Student: The target is a tail fiber protein from a Pseudomonas phage, and the binder is a 76-residue minibinder.

Target sequence: MSAAVTLDSLTYYLSNQAIASRPTAWTVSLHSAAPGVDGIANELAYSGYARRAVVFDFDDSAPAAPFASNTADLTFPAPGTDQTVTHVVVWGGSVPLVIQALRDPKTLPAGVDAILAAGELIIGGTN

Starting binder: SSREFLIMIIEFSIILLLIFYGKKDKKAQEYIKKKEKLLKNVDKLSDKEIKEKIKELQEFAQKNFFIEIKKLKFKQ

Folding the sequences together gives this model.
Amino acid sequence: MSAAVTLDSLTYYLSNQAIASRPTAWTVSLHSAAPGVDGIANELAYSGYARRAVVFDFDDSAPAAPFASNTADLTFPAPGTDQTVTHVVVWGGSVPLVIQALRDPKTLPAGVDAILAAGELIIGGTN
Amino acid sequence: SSREFLIMIIEFSIILLLIFYGKKDKKAQEYIKKKEKLLKNVDKLSDKEIKEKIKELQEFAQKNFFIEIKKLKFKQ
Repeated sequence: MSAAVTLDSLTYYLSNQAIASRPTAWTVSLHSAAPGVDGIANELAYSGYARRAVVFDFDDSAPAAPFASNTADLTFPAPGTDQTVTHVVVWGGSVPLVIQALRDPKTLPAGVDAILAAGELIIGGTN
Repeated sequence: SSREFLIMIIEFSIILLLIFYGKKDKKAQEYIKKKEKLLKNVDKLSDKEIKEKIKELQEFAQKNFFIEIKKLKFKQ
């Protein structure tokens, strides 16, 4: 079975579902531990925390290492206490599209805004 | 219903994997085959079994795909 046949199957599936109900606004949530199969558990809850809208740009210029990255800064307002982030969920509406542990966990220090600058949130295949 | 939501998780969890599609990503193709097999048999599974299978798909994705925050900037 060729890659072209696989592409056609995926394109059909996405077209049938994505056109009719494709999420047009994606968001990112941050989690201090595993979110569970529905993406909900362990989301950060500090005062001022909210999921941030995200748009991904897709870079396939290096055929062996395609990746997606955020097109604009994502700002998480200053927490009152240090927050540990071990997992991220990308949402389409209420549906978790990606639930993944970060390659390297991060800390949001108390008292400062944390900014995921454009290009700094990366989704890719095979480490 | 909760079962329908679980099925939606299975169906739509592939969207970001399809972003890598045009590059012959074998692990993305393997994930898609696992998802399709699960959807084909989902009517024979309990809600608990569906959650277990979703967890297996998520573990496969965790092993074969990554998400990374390269750098955080901080502003007072």

What kind of site does it occupy?

Tutor: The site is mostly beta strands, offering nonpolar side chains and exposed backbone. The binder's first and third helices rest against it, while its two strands pair with the target's backbone between D113 and G124. All the structures and binding effects we discuss are predicted by computation, and none is measured.

Student: Each variant is compared with the incumbent, the best design so far. What does K23->Y do to the starting binder?

Tutor: Binder K23 lies in a loop with no lasting hold on the target. With the swap, predicted binding is weaker. Tyrosine finds no steady partner either, but the pose shifts: binder M8 and F12 gain contacts around target V95 to V98, while binder I9 and L16 lose some. The contacts don't explain why a loop swap does this.

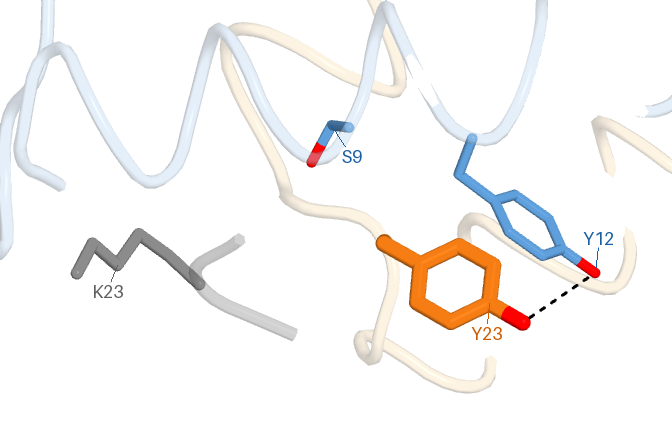
K23->Y near target S9 and Y12, with the old binder laid onto the new pose, the old side chain gray, the new one orange and target residues blue. Dashes in these pictures mark polar contacts in a single prediction; the text follows the consensus of the predictions, so the two can differ.

Student: What about F20->S + E68->Y?

Tutor: Binder F20, in the first helix, rests against target F67 and I123. Binder E68, in the first strand, forms a salt bridge with target R103, sits near the like charge of D104 and pairs with the backbone of I122. This variant is predicted to bind far more weakly. Binder Y68 keeps the backbone pairing and lies against target R103 and I122, but S20 has no steady contact. Losing either the aromatic packing or the charge pair could be costly.

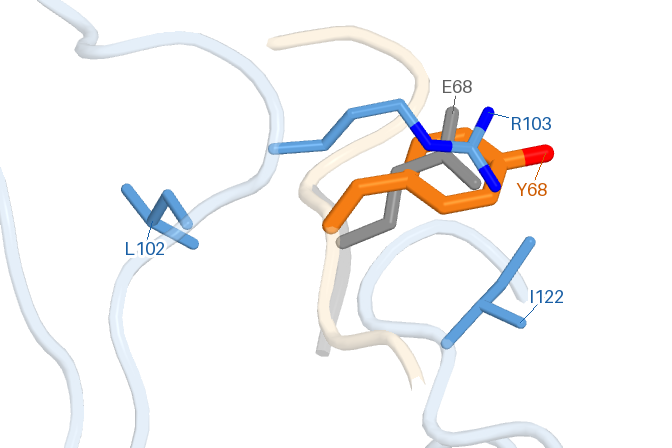
E68->Y beside target L102, R103 and I122.

Student: How does F5->Q + F66->Y fare?

Tutor: Binder F5, early in the first helix, only grazes target D38 and S94 to P96. Binder F66, in the first strand, lies against target R103, I122, G124 and G125. The pair is predicted to be helpful and becomes the incumbent. Y66 keeps those contacts and adds target T126. The pose shifts so that binder Q5, M8 and I9 gather on target V95, with I9 leaving target D38 and P96. The helix may sit better this way, though neither swap can be credited alone.

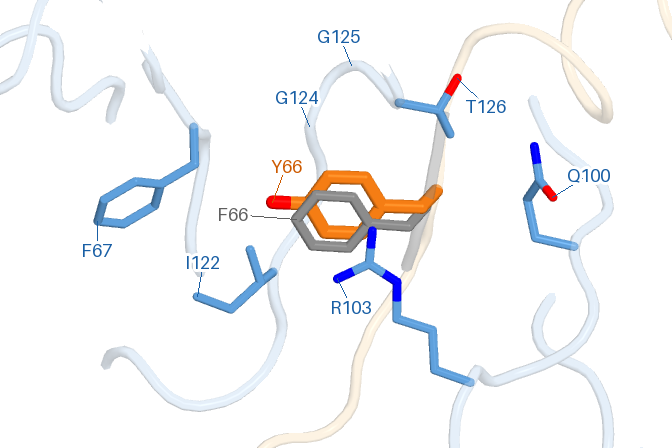
F66->Y among target R103, I122, G124, G125 and T126.

Student: And Y66->F + I67->V?

Tutor: Binder Y66 has the contacts just described, and its neighbor I67 nestles against target V88, V98 and Q100. Predicted binding is weaker. F66 no longer reaches target R103, and V67 loses target V98. Valine is one carbon smaller and may underfill this spot, but its effect isn't isolated.

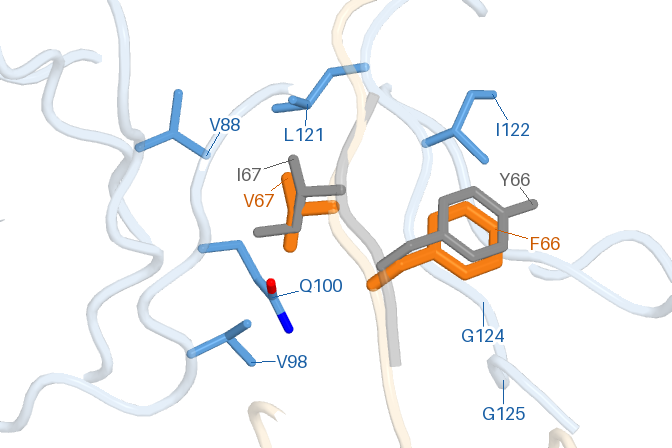
Y66->F + I67->V with target V88, V98, Q100, I122 and G124.

Student: What happens with L18->I + Y66->F?

Tutor: Binder L18, in the first helix, just brushes target T6, while Y66 lies along the target strand at G124. The pair is predicted to be harmless, with no clear gain, so the incumbent stays. I18 has no steady partner, though binder I15 picks up target T11 and L14, and binder I19 picks up target L10. F66 retains all of tyrosine's contacts, suggesting that the ring matters more than its hydroxyl.

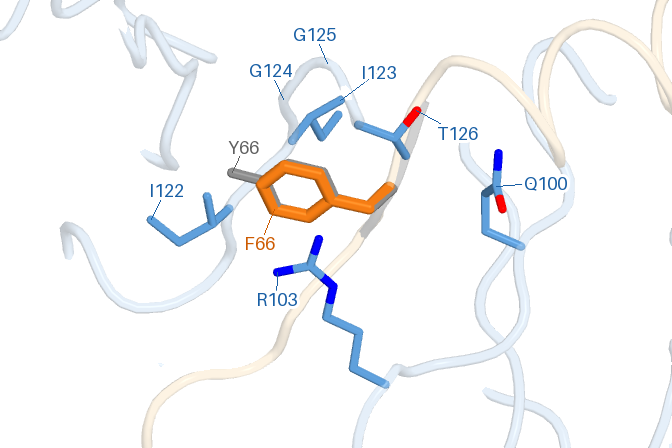
Y66->F against target R103 and I122 through T126.

Student: What does Q58->L + F65->L do?

Tutor: Binder Q58, in the third helix, touches target V37 and hydrogen-bonds to its backbone. Binder F65 begins the first strand, its backbone bonded to target Q100. The variant is predicted to be very damaging. L65 keeps that bond and touches target I123, but the pose shifts, and L58 moves to target P96 and L97. Binder M8 loses target V95 and L97, and binder E11 loses its salt bridge to target R22. Leucine cannot make glutamine's side-chain hydrogen bond, which may release an anchor, although either swap could contribute.

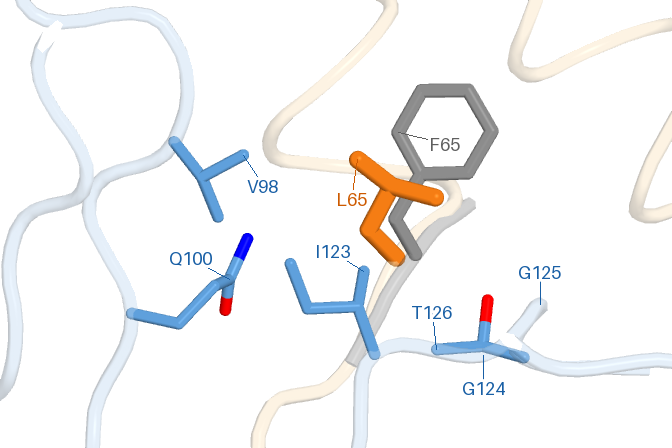
F65->L near target V98, Q100 and I123 through T126.

Student: And Q62->E?

Tutor: Binder Q62, in the third helix, only skims target I99 and Q100. Predicted binding is much weaker. E62 itself hardly engages the target, but the pose changes, pulling binder Q5 and M8 off target V95 while new contacts form at binder I15 and I67. The added charge may favor another seating, though the local contacts don't show why.

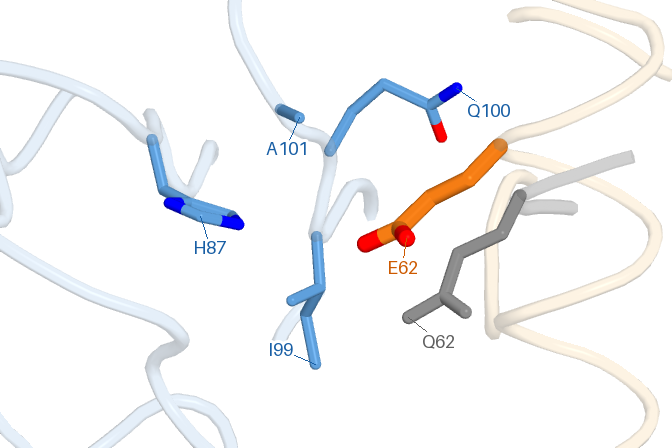
Q62->E near target H87, I99, Q100 and A101.

Student: How about I9->V + F20->H?

Tutor: Both are in the first helix. Binder I9 touches target V95, and F20 spreads across target F58, P66 to A68 and I123 to G125. This pair is predicted to be harmful. In a shifted pose, V9 meets target P96, and H20 merely grazes target F58. Both variants that replace F20 fare worse, which suggests that this patch prefers a large nonpolar ring, though each carries a second swap.

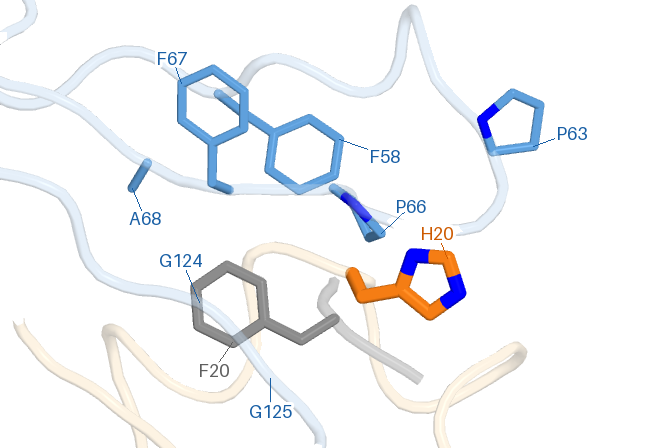
F20->H with target F58, P66, F67, A68, G124 and G125.

Student: What comes of I15->D + Q62->E?

Tutor: Binder I15, in the first helix, lightly touches target L10, as Q62 does target I99 and Q100. The variant is predicted to bind more weakly. D15 gains a salt bridge with target R22, while E62 stays peripheral. The cost could come from E62 or from putting a charge beside nonpolar residues, so a new salt bridge is no guarantee of improvement.

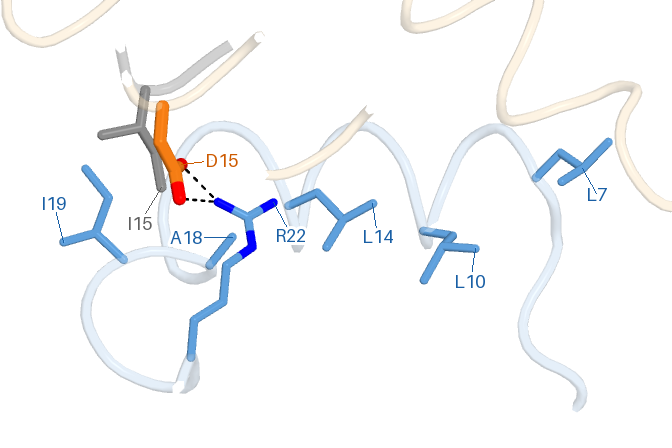
I15->D among target L7, L10, L14, I19 and R22.

Student: What about A61->Q?

Tutor: Binder A61, in the third helix, hydrogen-bonds to target Q100 through its backbone. The swap is predicted to be advantageous and joins the incumbent. Q61 keeps that bond, leans on target V98 and adds a hydrogen bond to the backbone of target L97. Glutamine probably helps by reaching a polar group that alanine's methyl cannot engage.

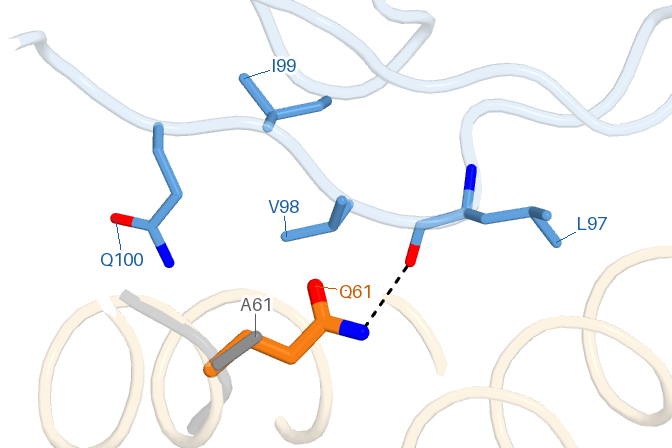
A61->Q beside target L97, V98, I99 and Q100.

Student: On that background, what does Q62->E + Y66->F do?

Tutor: Binder Q62 still skims target I99 and Q100, and Y66 covers target R103, I122 and G124 to T126. Predicted binding is about unchanged, and neither swap is kept. F66 preserves the ring's contacts, and E62 grazes target Q100. The effect of E62 thus seems to depend on context. Perhaps Q61 steadies the helix, but this variant doesn't isolate that.

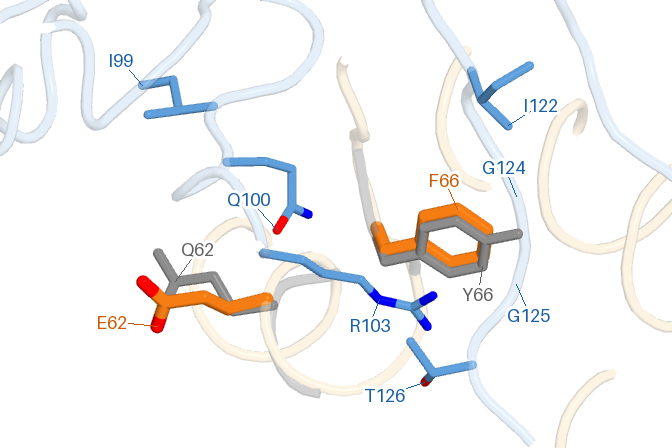
Q62->E + Y66->F with target I99, Q100, R103, I122 and G124 through T126.

Student: And I19->L?

Tutor: Binder I19, in the first helix, sits against target F58. With leucine, the design is predicted to bind more tightly and becomes the incumbent. L19 touches both target V5 and F58, and binder F20 also gains contact with target F58. The two side chains are the same size, so moving the branch point probably improves the fit.

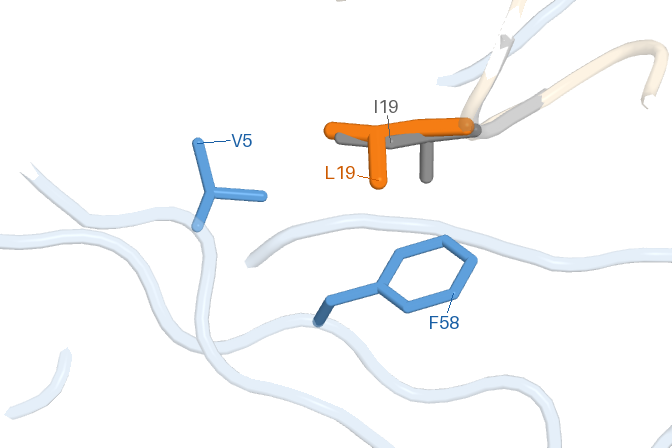
I19->L next to target V5 and F58.

Student: How does E11->F turn out?

Tutor: Binder E11, in the first helix, touches target L14 and forms a salt bridge with target R22. The swap is predicted to be tolerated, without displacing the incumbent. F11 lies against target L10, Y13 and L14, and binder E36 gains a hydrogen bond to target T6. The new contacts may roughly repay the lost charge pair.

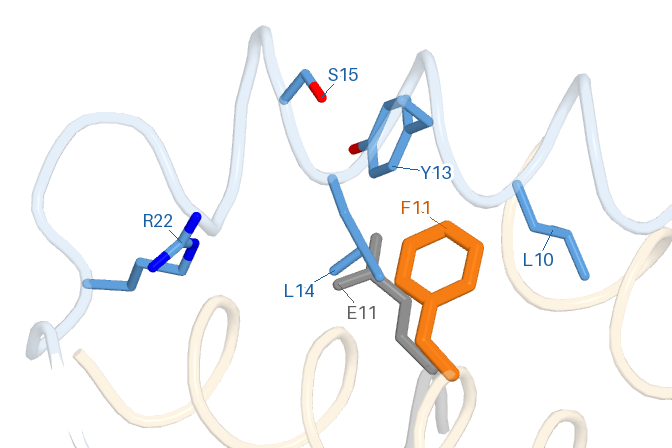
E11->F among target L10, Y13, L14 and R22.

Student: What about M8->W?

Tutor: Binder M8, also in the first helix, fits against target P23, V95 and L97. Predicted binding stays about the same, so methionine remains. W8 keeps target P23 and V95 but trades L97 for G92, so the extra bulk apparently just redistributes contact.

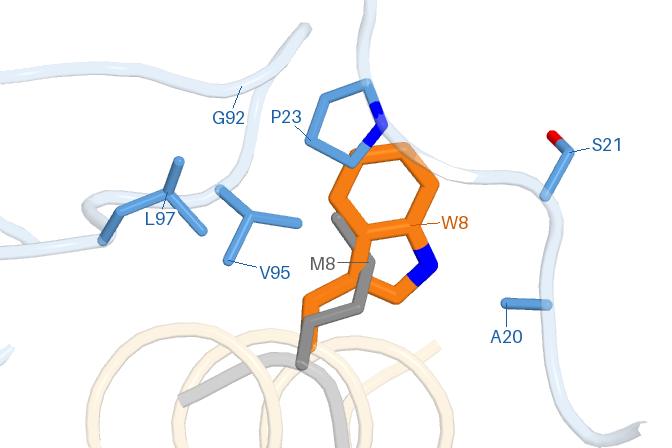
M8->W near target P23, G92, V95 and L97.

Student: What happens with Q61->M + E68->P?

Tutor: Binder Q61 bonds to target L97 and Q100 and touches V98. Binder E68 holds target R103 by charge and I122 by backbone pairing. The variant is predicted to be severely harmful. No reliable pose emerges, so the new contacts are unknown. Methionine lacks glutamine's amide, and proline lacks the backbone NH used in strand pairing, so either could be responsible.

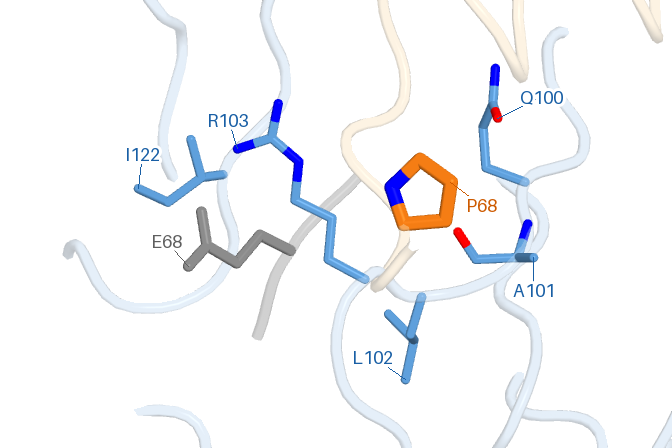
E68->P, with the variant laid onto the earlier design's pose, near target Q100 through R103 and I122.

Student: And F74->Y?

Tutor: Binder F74, in the second strand, rests on target P109, V112 and A114. The swap is predicted to be neutral and isn't carried forward. Y74 touches the same residues, so its hydroxyl seems to add little.

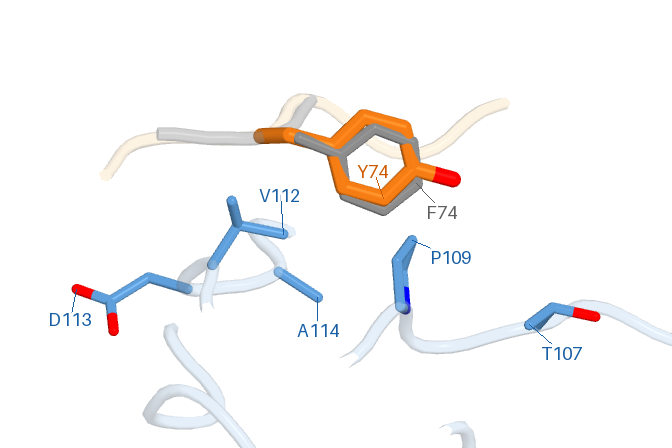
F74->Y against target P109, V112 and A114.

Student: Which design comes out best overall?

Tutor: The one carrying F5->Q + I19->L + A61->Q + F66->Y. Its predicted binding is far stronger than the starting binder's, and its interface is modelled with confidence.

Final binder: SSREQLIMIIEFSIILLLLFYGKKDKKAQEYIKKKEKLLKNVDKLSDKEIKEKIKELQEFQQKNFYIEIKKLKFKQ

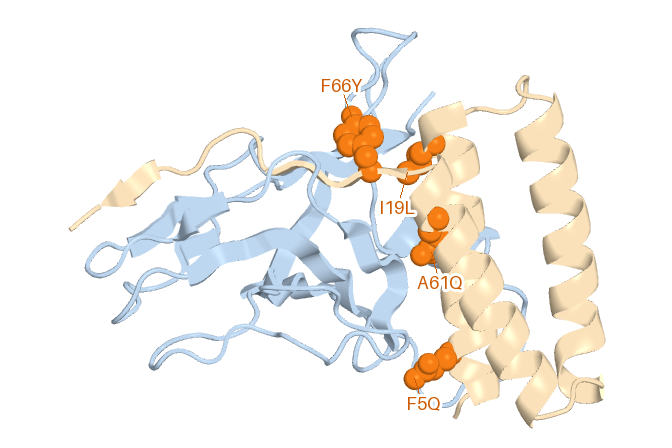
The whole final complex, with the target pale blue, the binder pale orange and side chains that differ from the start as orange spheres.

Student: So what does this target want from a binder?

Tutor: The predictions favor strands that pair with its exposed backbone, here through binder positions 66, 68, 70, 73 and 75, supported by nonpolar I67, I69 and L72. Either phenylalanine or tyrosine appears to serve at binder 66 and 74, while glutamate at 68 complements target R103.

In the first helix, they favor leucine at 19 and phenylalanine at 20 around target F58, with binder Q5, M8 and I9 on target V95. Binder position 8 also accepts tryptophan, and 11 can supply either a salt bridge or aromatic packing. In the third helix, they favor glutamines at 58 and 61, which reach the backbone of target V37 and L97.

They argue against polar replacements at binder 20, a shorter side chain at 67, proline at 68 and nonpolar replacements for those two glutamines, although all these warnings come from paired swaps. They also favor caution at the margins, since tyrosine at binder 23 or glutamate at 62 can shift the pose and weaken predicted binding while making little or no contact with the target.